# Designing an antibody against a DUF4936 protein

Target, a DUF4936 domain-containing protein from Burkholderiales: MIDLYIYYQVREEHAPVLQGLVTGMQARLSQEHGVPGQLKRRPGSKDGMLTWMEVYPATPDGFQFALDSAVLDAGLPAWTAGPRHTEIFMDLPPCA

Starting antibody Fv: VH: QITLKESGPTLVKPTQTLTLTCTFSGFSLSTSGIEISWIRQPPGKALEWLASIEGDDYKRNNPSLKSRLTVTKDTSKNQVVLTMTNMDPVDTATYYCARFILGSDLVIGMDVWGQGTLVTVSS VL: DIQMTQSPSSLSTSVGDRVTITCRASQGIKNFLAWYQQKPGKAPKLLIYAASNLQSGVASRFSGSGSGTDFTFTISSLQPEDVATYFCQQLLALPFTFGQGTKLEIK

In silico complex, binder last:
Amino acid sequence: MIDLYIYYQVREEHAPVLQGLVTGMQARLSQEHGVPGQLKRRPGSKDGMLTWMEVYPATPDGFQFALDSAVLDAGLPAWTAGPRHTEIFMDLPPCA
Amino acid sequence: QITLKESGPTLVKPTQTLTLTCTFSGFSLSTSGIEISWIRQPPGKALEWLASIEGDDYKRNNPSLKSRLTVTKDTSKNQVVLTMTNMDPVDTATYYCARFILGSDLVIGMDVWGQGTLVTVSS
Amino acid sequence: DIQMTQSPSSLSTSVGDRVTITCRASQGIKNFLAWYQQKPGKAPKLLIYAASNLQSGVASRFSGSGSGTDFTFTISSLQPEDVATYFCQQLLALPFTFGQGTKLEIK
């Protein structure tokens, strides 16, 4: 099981529109794939620019394909300022 | 009063680069939620959205034309410039610039348009 | 690209009639839809934004409805000055595509 962390830049003036698109997309992915997404942001802003992070814990195999399709269907590229950056993490093994 | 006007050559040869200038008045690109869009309309055909730019250089491009399009601005002159490379007869169209407006949590669209300029691409 | 299909492609009707034009998106676009009027030789004029909101200075006989994929533009009572071509545009995803237009004439 892997956790996905996706971050990107957002212009402050686009943020209200983009938030509705991302939260709607995440609700659909939660319904369809059982993955409860979160949306977070870095505190503050710089030069009208925000940093947001989408978090998808414990994703099943194939979820990244579903997410990539959902991103396009939700129109996110029209409203983000630059590329999406994906980081992949997994749980550490428990101490024996 | 808000106005936009397109200017540039009306005839361009195939393979040449088209440069069009949008000069606008009655508003500032530094205002939040305002962008300038470029749209074209081939004779007798549908409108095609090309690109947009806002005051702090955020840009959108039609993905199918991205390699050919450049949009720049000079906010001190209230101008936006479209550059389109490698022109072909299929690019013959009326070119418009328009003001693109965002509301607080909804998208409004192109609320004021220039009169348009016909660009013919022919040998 | 999101395809925007308008229906009908042309329409001829009488002054005072109710006019209905539809626009269908090839995928869901929520309410990210605008309607424009274009008279011959003129630039488009924005009439309706966000599917159902009347632009300032636009006559109240114009209205829009719908969300998702199916949208309707209505003129409640056609006037002579409404002879034009009408376009929808989706504003969700790049490129921001237009419908092919509906040419409205008075018979």

The site combines two stretches of the target. One includes Arg11 on a strand and the helical Glu13, His14, Pro16, Val17 and Leu21. The other runs through helix and loop from Asp73 to Ala81, taking in Ala78 and Trp79.

Antibody residues are marked HC (heavy chain) or LC (light chain) and numbered sequentially along each chain; unmarked residues belong to the target. All structures and outcomes here are computed predictions about the interface, with nothing measured.

## The heavy-chain loops

Problem: HC Asp105, in CDR-H3, only grazes Pro16 and Val17. What does HC D105L do?

Solution: It is expected to hurt. Leucine merely brushes Pro16, so it probably adds hydrophobic surface without burying it.

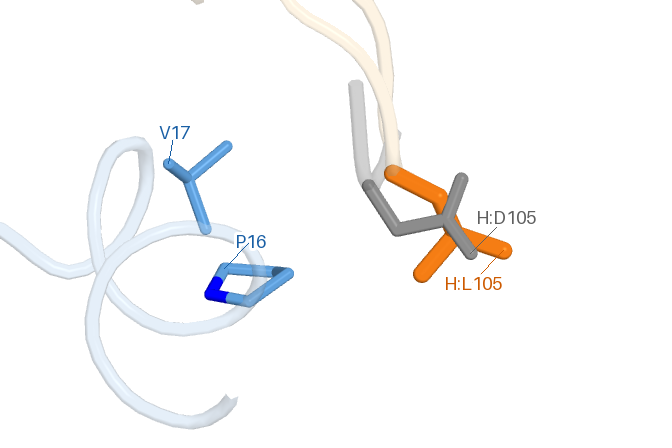
HC D105L near Pro16 and Val17, with the old side chain gray, the new one orange and target residues blue. Throughout, dashed lines are the polar contacts of just the one model drawn; the text follows the consensus of the predictions, so the two can differ.

Problem: HC Arg60, in CDR-H2, hydrogen-bonds to the Ala78 backbone, while HC Leu102, in CDR-H3, rests against His14 and Trp79. How does HC R60Q + HC L102K fare?

Solution: It underperforms in silico. Both new side chains bond to the Ala78 backbone, but HC Tyr58 loses its own bond there and its packing against Arg11 and His14. The new bonds may not repay that disturbance.

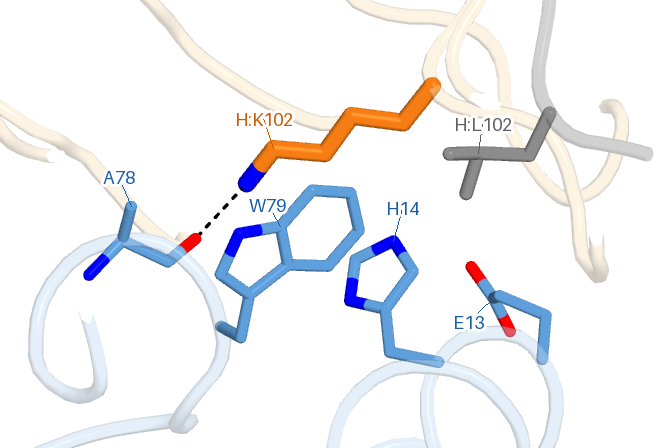
HC L102K with Glu13, His14, Ala78 and Trp79.

Problem: HC Tyr58, in CDR-H2, contacts Arg11, His14 and Ala81 and bonds to the backbones of Ala78 and Thr80. LC Leu94, in CDR-L3, touches Ala78. What follows from HC Y58F + LC L94V?

Solution: Predicted affinity is about the same, and neither change is kept. The packing survives while the hydroxyl's hydrogen bonds disappear, suggesting that they contribute little.

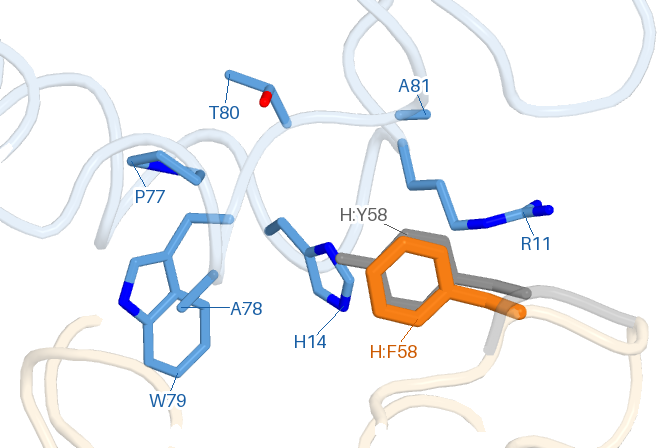
HC Y58F with Arg11, His14, Ala78, Thr80 and Ala81.

Problem: HC Asp56, in CDR-H2, forms a salt bridge with Arg11 but lies near the like-charged Glu13. HC Arg60 bonds to Ala78. What about HC D56Q + HC R60Y?

Solution: The pair is expected to reduce affinity greatly. No reliable pose emerges, so the loss of those polar contacts is only a possible cause.

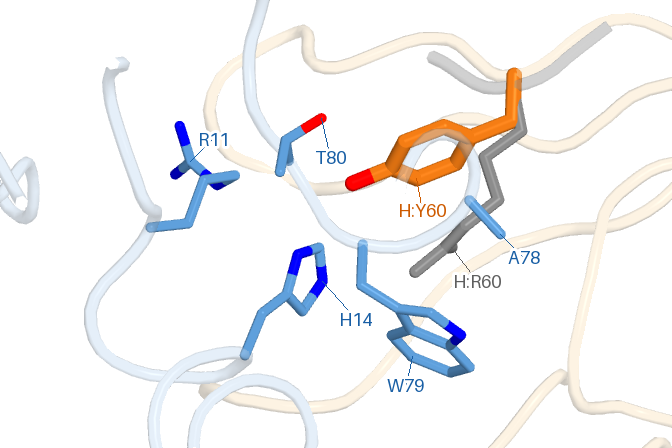
HC R60Y laid onto the earlier design's pose, near Arg11, His14 and Ala78.

Problem: In CDR-H3, HC Leu106 skims Val17 and HC Met110 has no steady contact with the target. Does HC L106T + HC M110F matter?

Solution: It is expected to help, and becomes the best design so far. Neither new residue adds a contact. Elsewhere, HC Glu35 gains a hydrogen bond to His14 and LC Leu92 reaches Gly75, while bonds from HC Tyr58 to Ala78 and LC Gln27 to Asp73 vanish. The benefit may come indirectly, through how the loops settle.

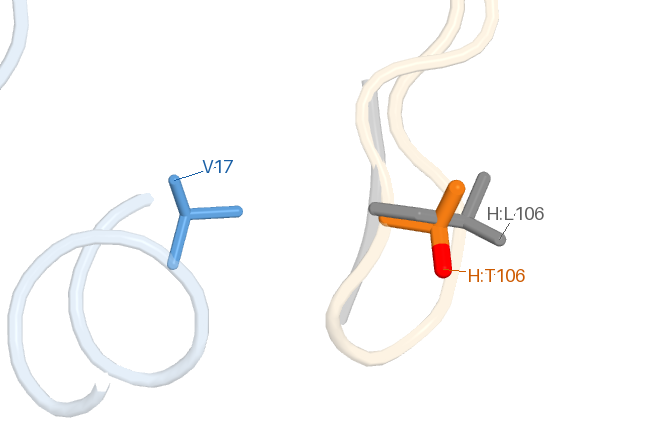
HC L106T beside Val17.

Problem: HC Glu54, in CDR-H2, also makes a salt bridge to Arg11 close to Glu13, and HC Arg60 still bonds to Ala78. What does HC E54R + HC R60M do?

Solution: It underperforms severely in silico and yields no trustworthy pose. The new arginine might repel Arg11, and methionine cannot donate the hydrogen bond, but these effects cannot be separated.

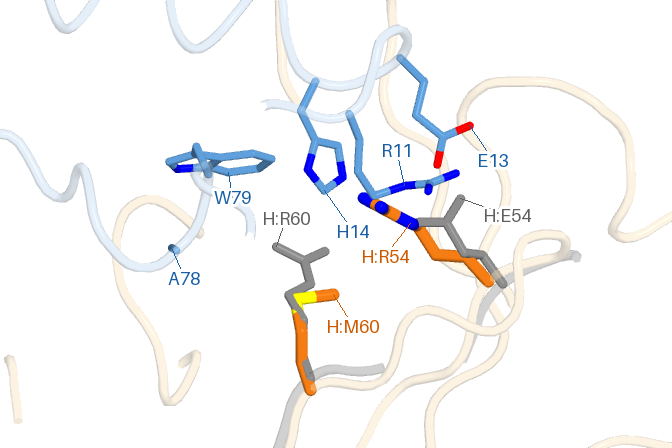
HC E54R + HC R60M laid onto the earlier design's pose, with Arg11, Glu13 and Ala78.

## The light chain around Leu21 and Trp79

Problem: LC Leu92, in CDR-L3, nestles against Leu21, Ala74 and Gly75, and its backbone hydrogen-bonds to Trp79. How does LC L92Q fare?

Solution: It is expected to reduce affinity. Glutamine adds a bond to the Ala74 backbone but loses Gly75, and LC Phe32 stops packing against Trp79. Close nonpolar packing seems worth more here than the added bond.

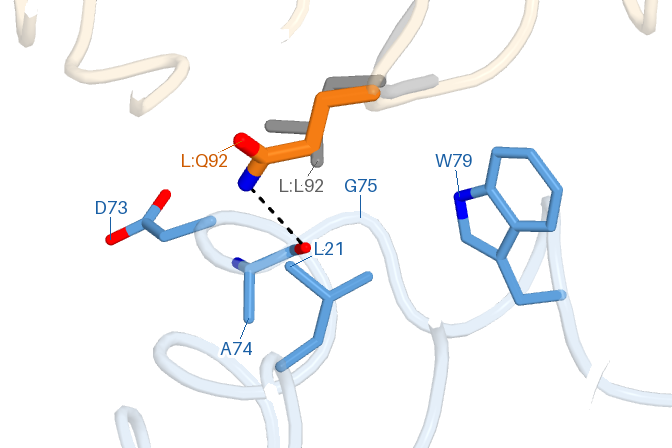
LC L92Q among Leu21, Ala74, Gly75 and Trp79.

Problem: HC Asp56 pairs with Arg11, and LC Leu92 covers Leu21, Ala74 and Gly75. What comes of HC D56Q + LC L92W?

Solution: This is expected to hurt greatly, and the pose is too uncertain to read. Tryptophan may be too bulky, but HC D56Q also appears in an earlier large setback, so either could be responsible.

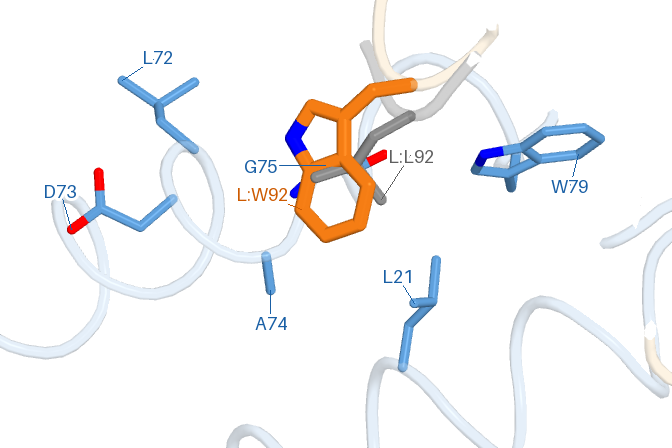
LC L92W with Leu21, Ala74, Gly75 and Trp79.

Problem: LC L92V puts a shorter nonpolar side chain against Leu21, Ala74 and Gly75. What is the effect?

Solution: The design underperforms in silico. Valine keeps Leu21 and the backbone bond to Trp79 but apparently cannot reach Ala74 or Gly75. Packing also lapses between LC Lys30 and Leu21 and between LC Phe32 and Trp79, so hydrophobicity alone seems insufficient.

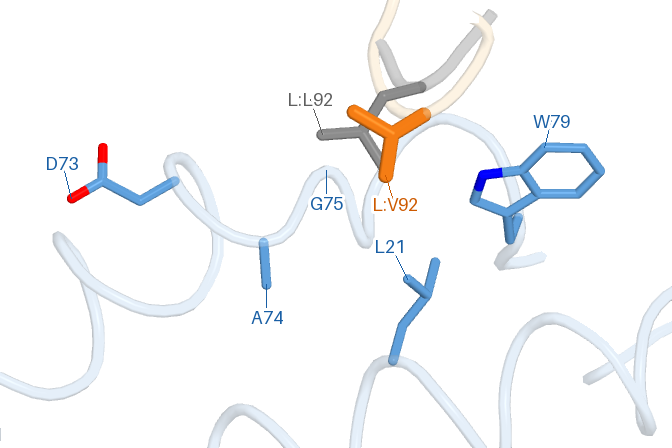
LC L92V with Leu21, Ala74, Gly75 and Trp79.

Problem: In CDR-L1, LC Lys30 leans on Leu21 near the like-charged Arg28, and LC Phe32 covers Val17, Leu21 and Trp79. What about LC K30R + LC F32N?

Solution: The changes are expected to reduce affinity sharply. Arginine retains the Leu21 contact, whereas asparagine only grazes that residue. Removing the ring from this hydrophobic patch is the likelier cause, though it is not tested alone.

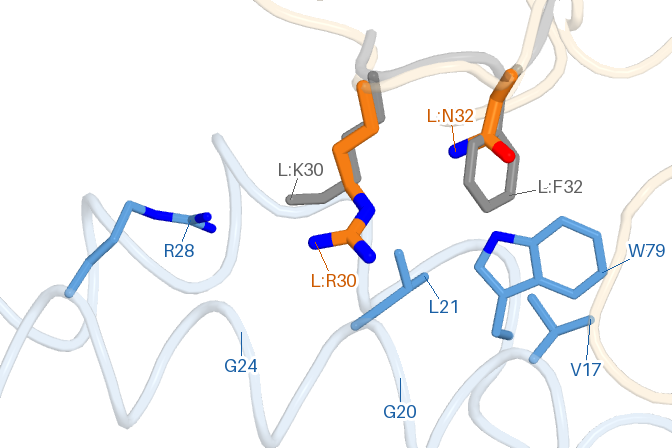
LC K30R + LC F32N with Val17, Leu21, Arg28 and Trp79.

## The Arg11 and Glu13 edge, and CDR-L3

Problem: HC Glu54 pairs with Arg11 while sitting close to Glu13, and HC Ile101, in CDR-H3, makes no lasting target contact. How does HC E54L + HC I101G compare?

Solution: It outperforms the best design so far in silico and replaces it. Leucine lies against Arg11 and HC Phe100 now meets Trp79, although HC Glu35 and HC Tyr58 lose contacts with His14. Less repulsion from Glu13 and a more pliable CDR-H3 could each contribute.

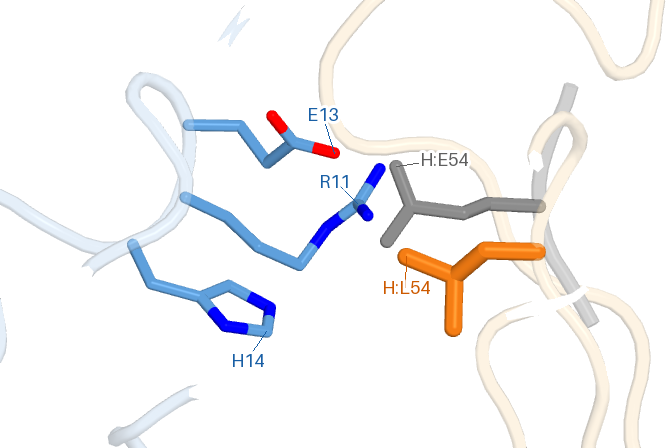
HC E54L beside Arg11, Glu13 and His14.

Problem: HC Ser32, in CDR-H1, hardly reaches Glu13. LC Leu92 now contacts Leu21 and Ala74 and keeps its backbone bond to Trp79. What does HC S32H + LC L92F do?

Solution: It is expected to make little difference and is not carried forward. Histidine brushes Glu12 and Glu13, while phenylalanine covers Ala74 and Gly75 but gives up Leu21 and the Trp79 bond. Gains elsewhere, including HC Glu35 bonding to His14, may compensate.

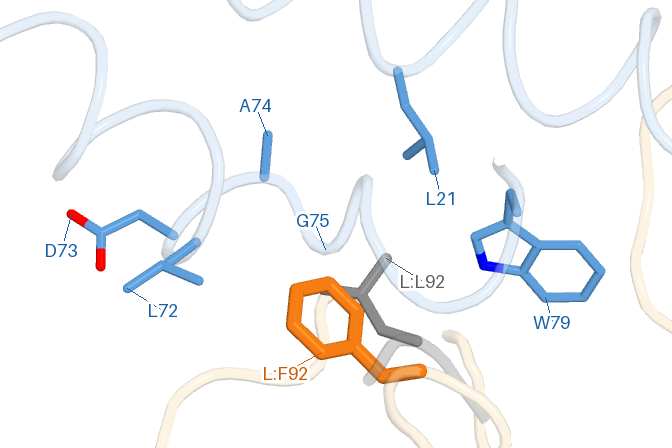
LC L92F with Leu21, Ala74, Gly75 and Trp79.

Problem: HC Tyr58 touches Arg11 and Ala81 and bonds to the Thr80 backbone, while LC Leu91 skims Trp79. What follows from HC Y58P + LC L91V?

Solution: The design roughly ties in silico and is set aside. Proline makes no steady contact, and HC Asp56 loses its salt bridge to Arg11. However, HC Leu54 gains Glu13 and His14, and HC Glu35 bonds to His14, perhaps offsetting the losses.

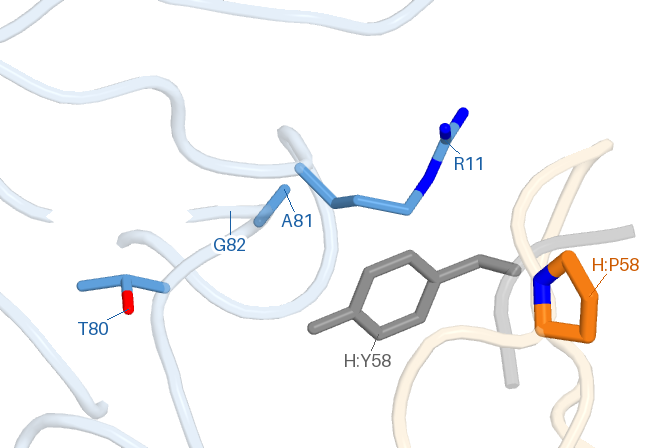
HC Y58P near Arg11, Thr80 and Ala81.

Problem: HC Gly33, in CDR-H1, makes only glancing contact with Glu13. What happens with HC G33K?

Solution: This change is expected to enhance affinity and joins the best design so far. Lysine and HC Leu54 both pack against Glu13, and HC Glu35 regains its bond to His14. A long, positive side chain plausibly suits this acidic spot, although no salt bridge is seen.

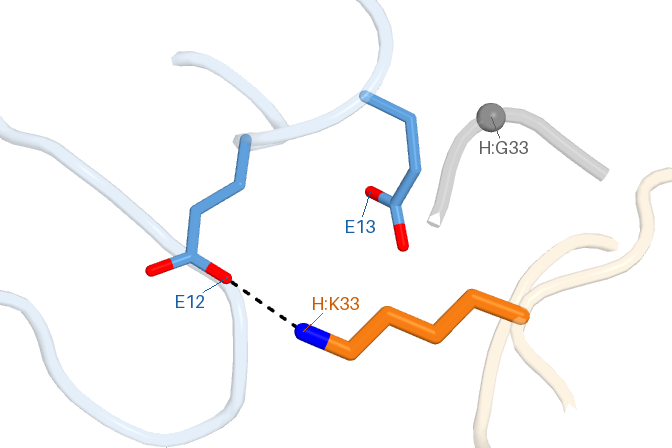
HC G33K near Glu12 and Glu13, with the old binder laid onto the new pose.

Problem: HC Leu54 now spans Arg11, Glu13 and His14, and neighbouring HC Gly55 grazes Arg11. How does HC L54H + HC G55Y fare?

Solution: The pair is expected to hurt. Histidine packs and hydrogen-bonds with Arg11 alone, tyrosine only brushes Arg11 and Glu13, and HC Glu35 loses His14. Leucine's broader packing may be worth more than the new bond.

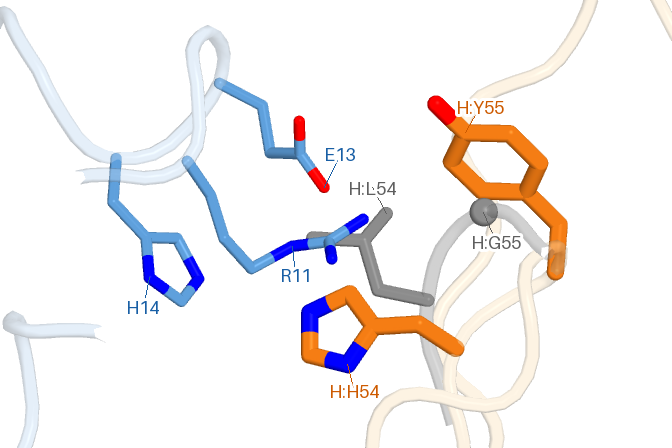
HC L54H + HC G55Y with Arg11, Glu13 and His14.

Problem: LC Leu92 contacts Leu21, Ala74 and Gly75 and bonds through its backbone to Trp79. In the same loop, LC Phe96 lightly touches Ala78. What about LC L92Y + LC F96V?

Solution: It underperforms by a wide margin in silico. Tyrosine bonds to the backbone from Asp73 to Gly75 but loses Leu21 and Trp79, and valine makes no steady contact. Since the LC L92F design tolerates similar losses, the added hydroxyl or the missing LC Phe96 ring may explain the difference.

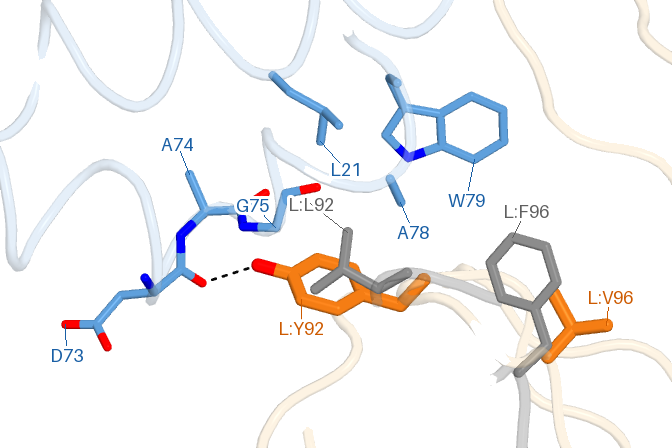
LC L92Y + LC F96V with Leu21, Asp73, Ala74, Gly75, Ala78 and Trp79.

## The whole interface

The best design overall carries HC G33K + HC E54L + HC I101G + HC L106T + HC M110F. It far outperforms the starting antibody in silico, and its interface is predicted with confidence.

Final design: VH: QITLKESGPTLVKPTQTLTLTCTFSGFSLSTSKIEISWIRQPPGKALEWLASILGDDYKRNNPSLKSRLTVTKDTSKNQVVLTMTNMDPVDTATYYCARFGLGSDTVIGFDVWGQGTLVTVSS VL: DIQMTQSPSSLSTSVGDRVTITCRASQGIKNFLAWYQQKPGKAPKLLIYAASNLQSGVASRFSGSGSGTDFTFTISSLQPEDVATYFCQQLLALPFTFGQGTKLEIK

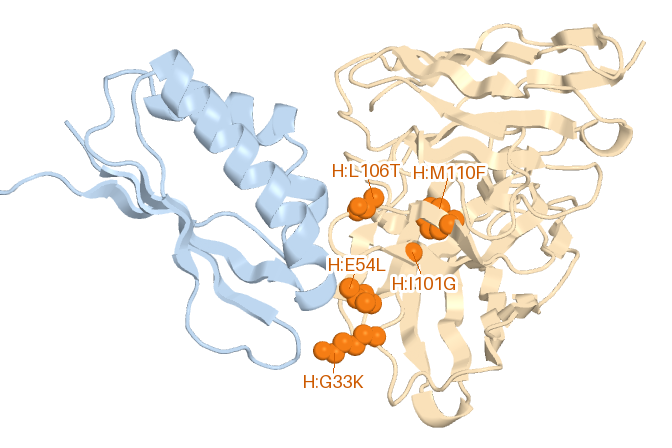
The final complex, with the target pale blue, the binder pale orange and side chains that differ from the start as orange spheres.

The predictions favor hydrophobic cover over Val17, Leu21 and Trp79, supplied by LC Phe32, LC Leu92, HC Phe100, HC Leu102 and HC Val107. At LC 92, leucine does better than polar glutamine or shorter valine, while phenylalanine is tolerated in one pairing.

Around Arg11, Glu13 and His14, they favor lysine at HC 33 and leucine at HC 54, with HC Glu35 bonding to His14. Only the lysine is tested alone. The leucine arrives with HC Gly101, and HC Thr106 with HC Phe110; these CDR-H3 residues hardly touch the target and may act through loop shape. HC Tyr58 appears replaceable, whereas HC Asp56 and HC Arg60 are prudent to keep, since every design replacing either underperforms, though always with a second change.

The predictions argue against stripping aromatic rings from the light-chain face, placing leucine at the lightly engaged HC 105, and trading broad packing for extra hydrogen bonds.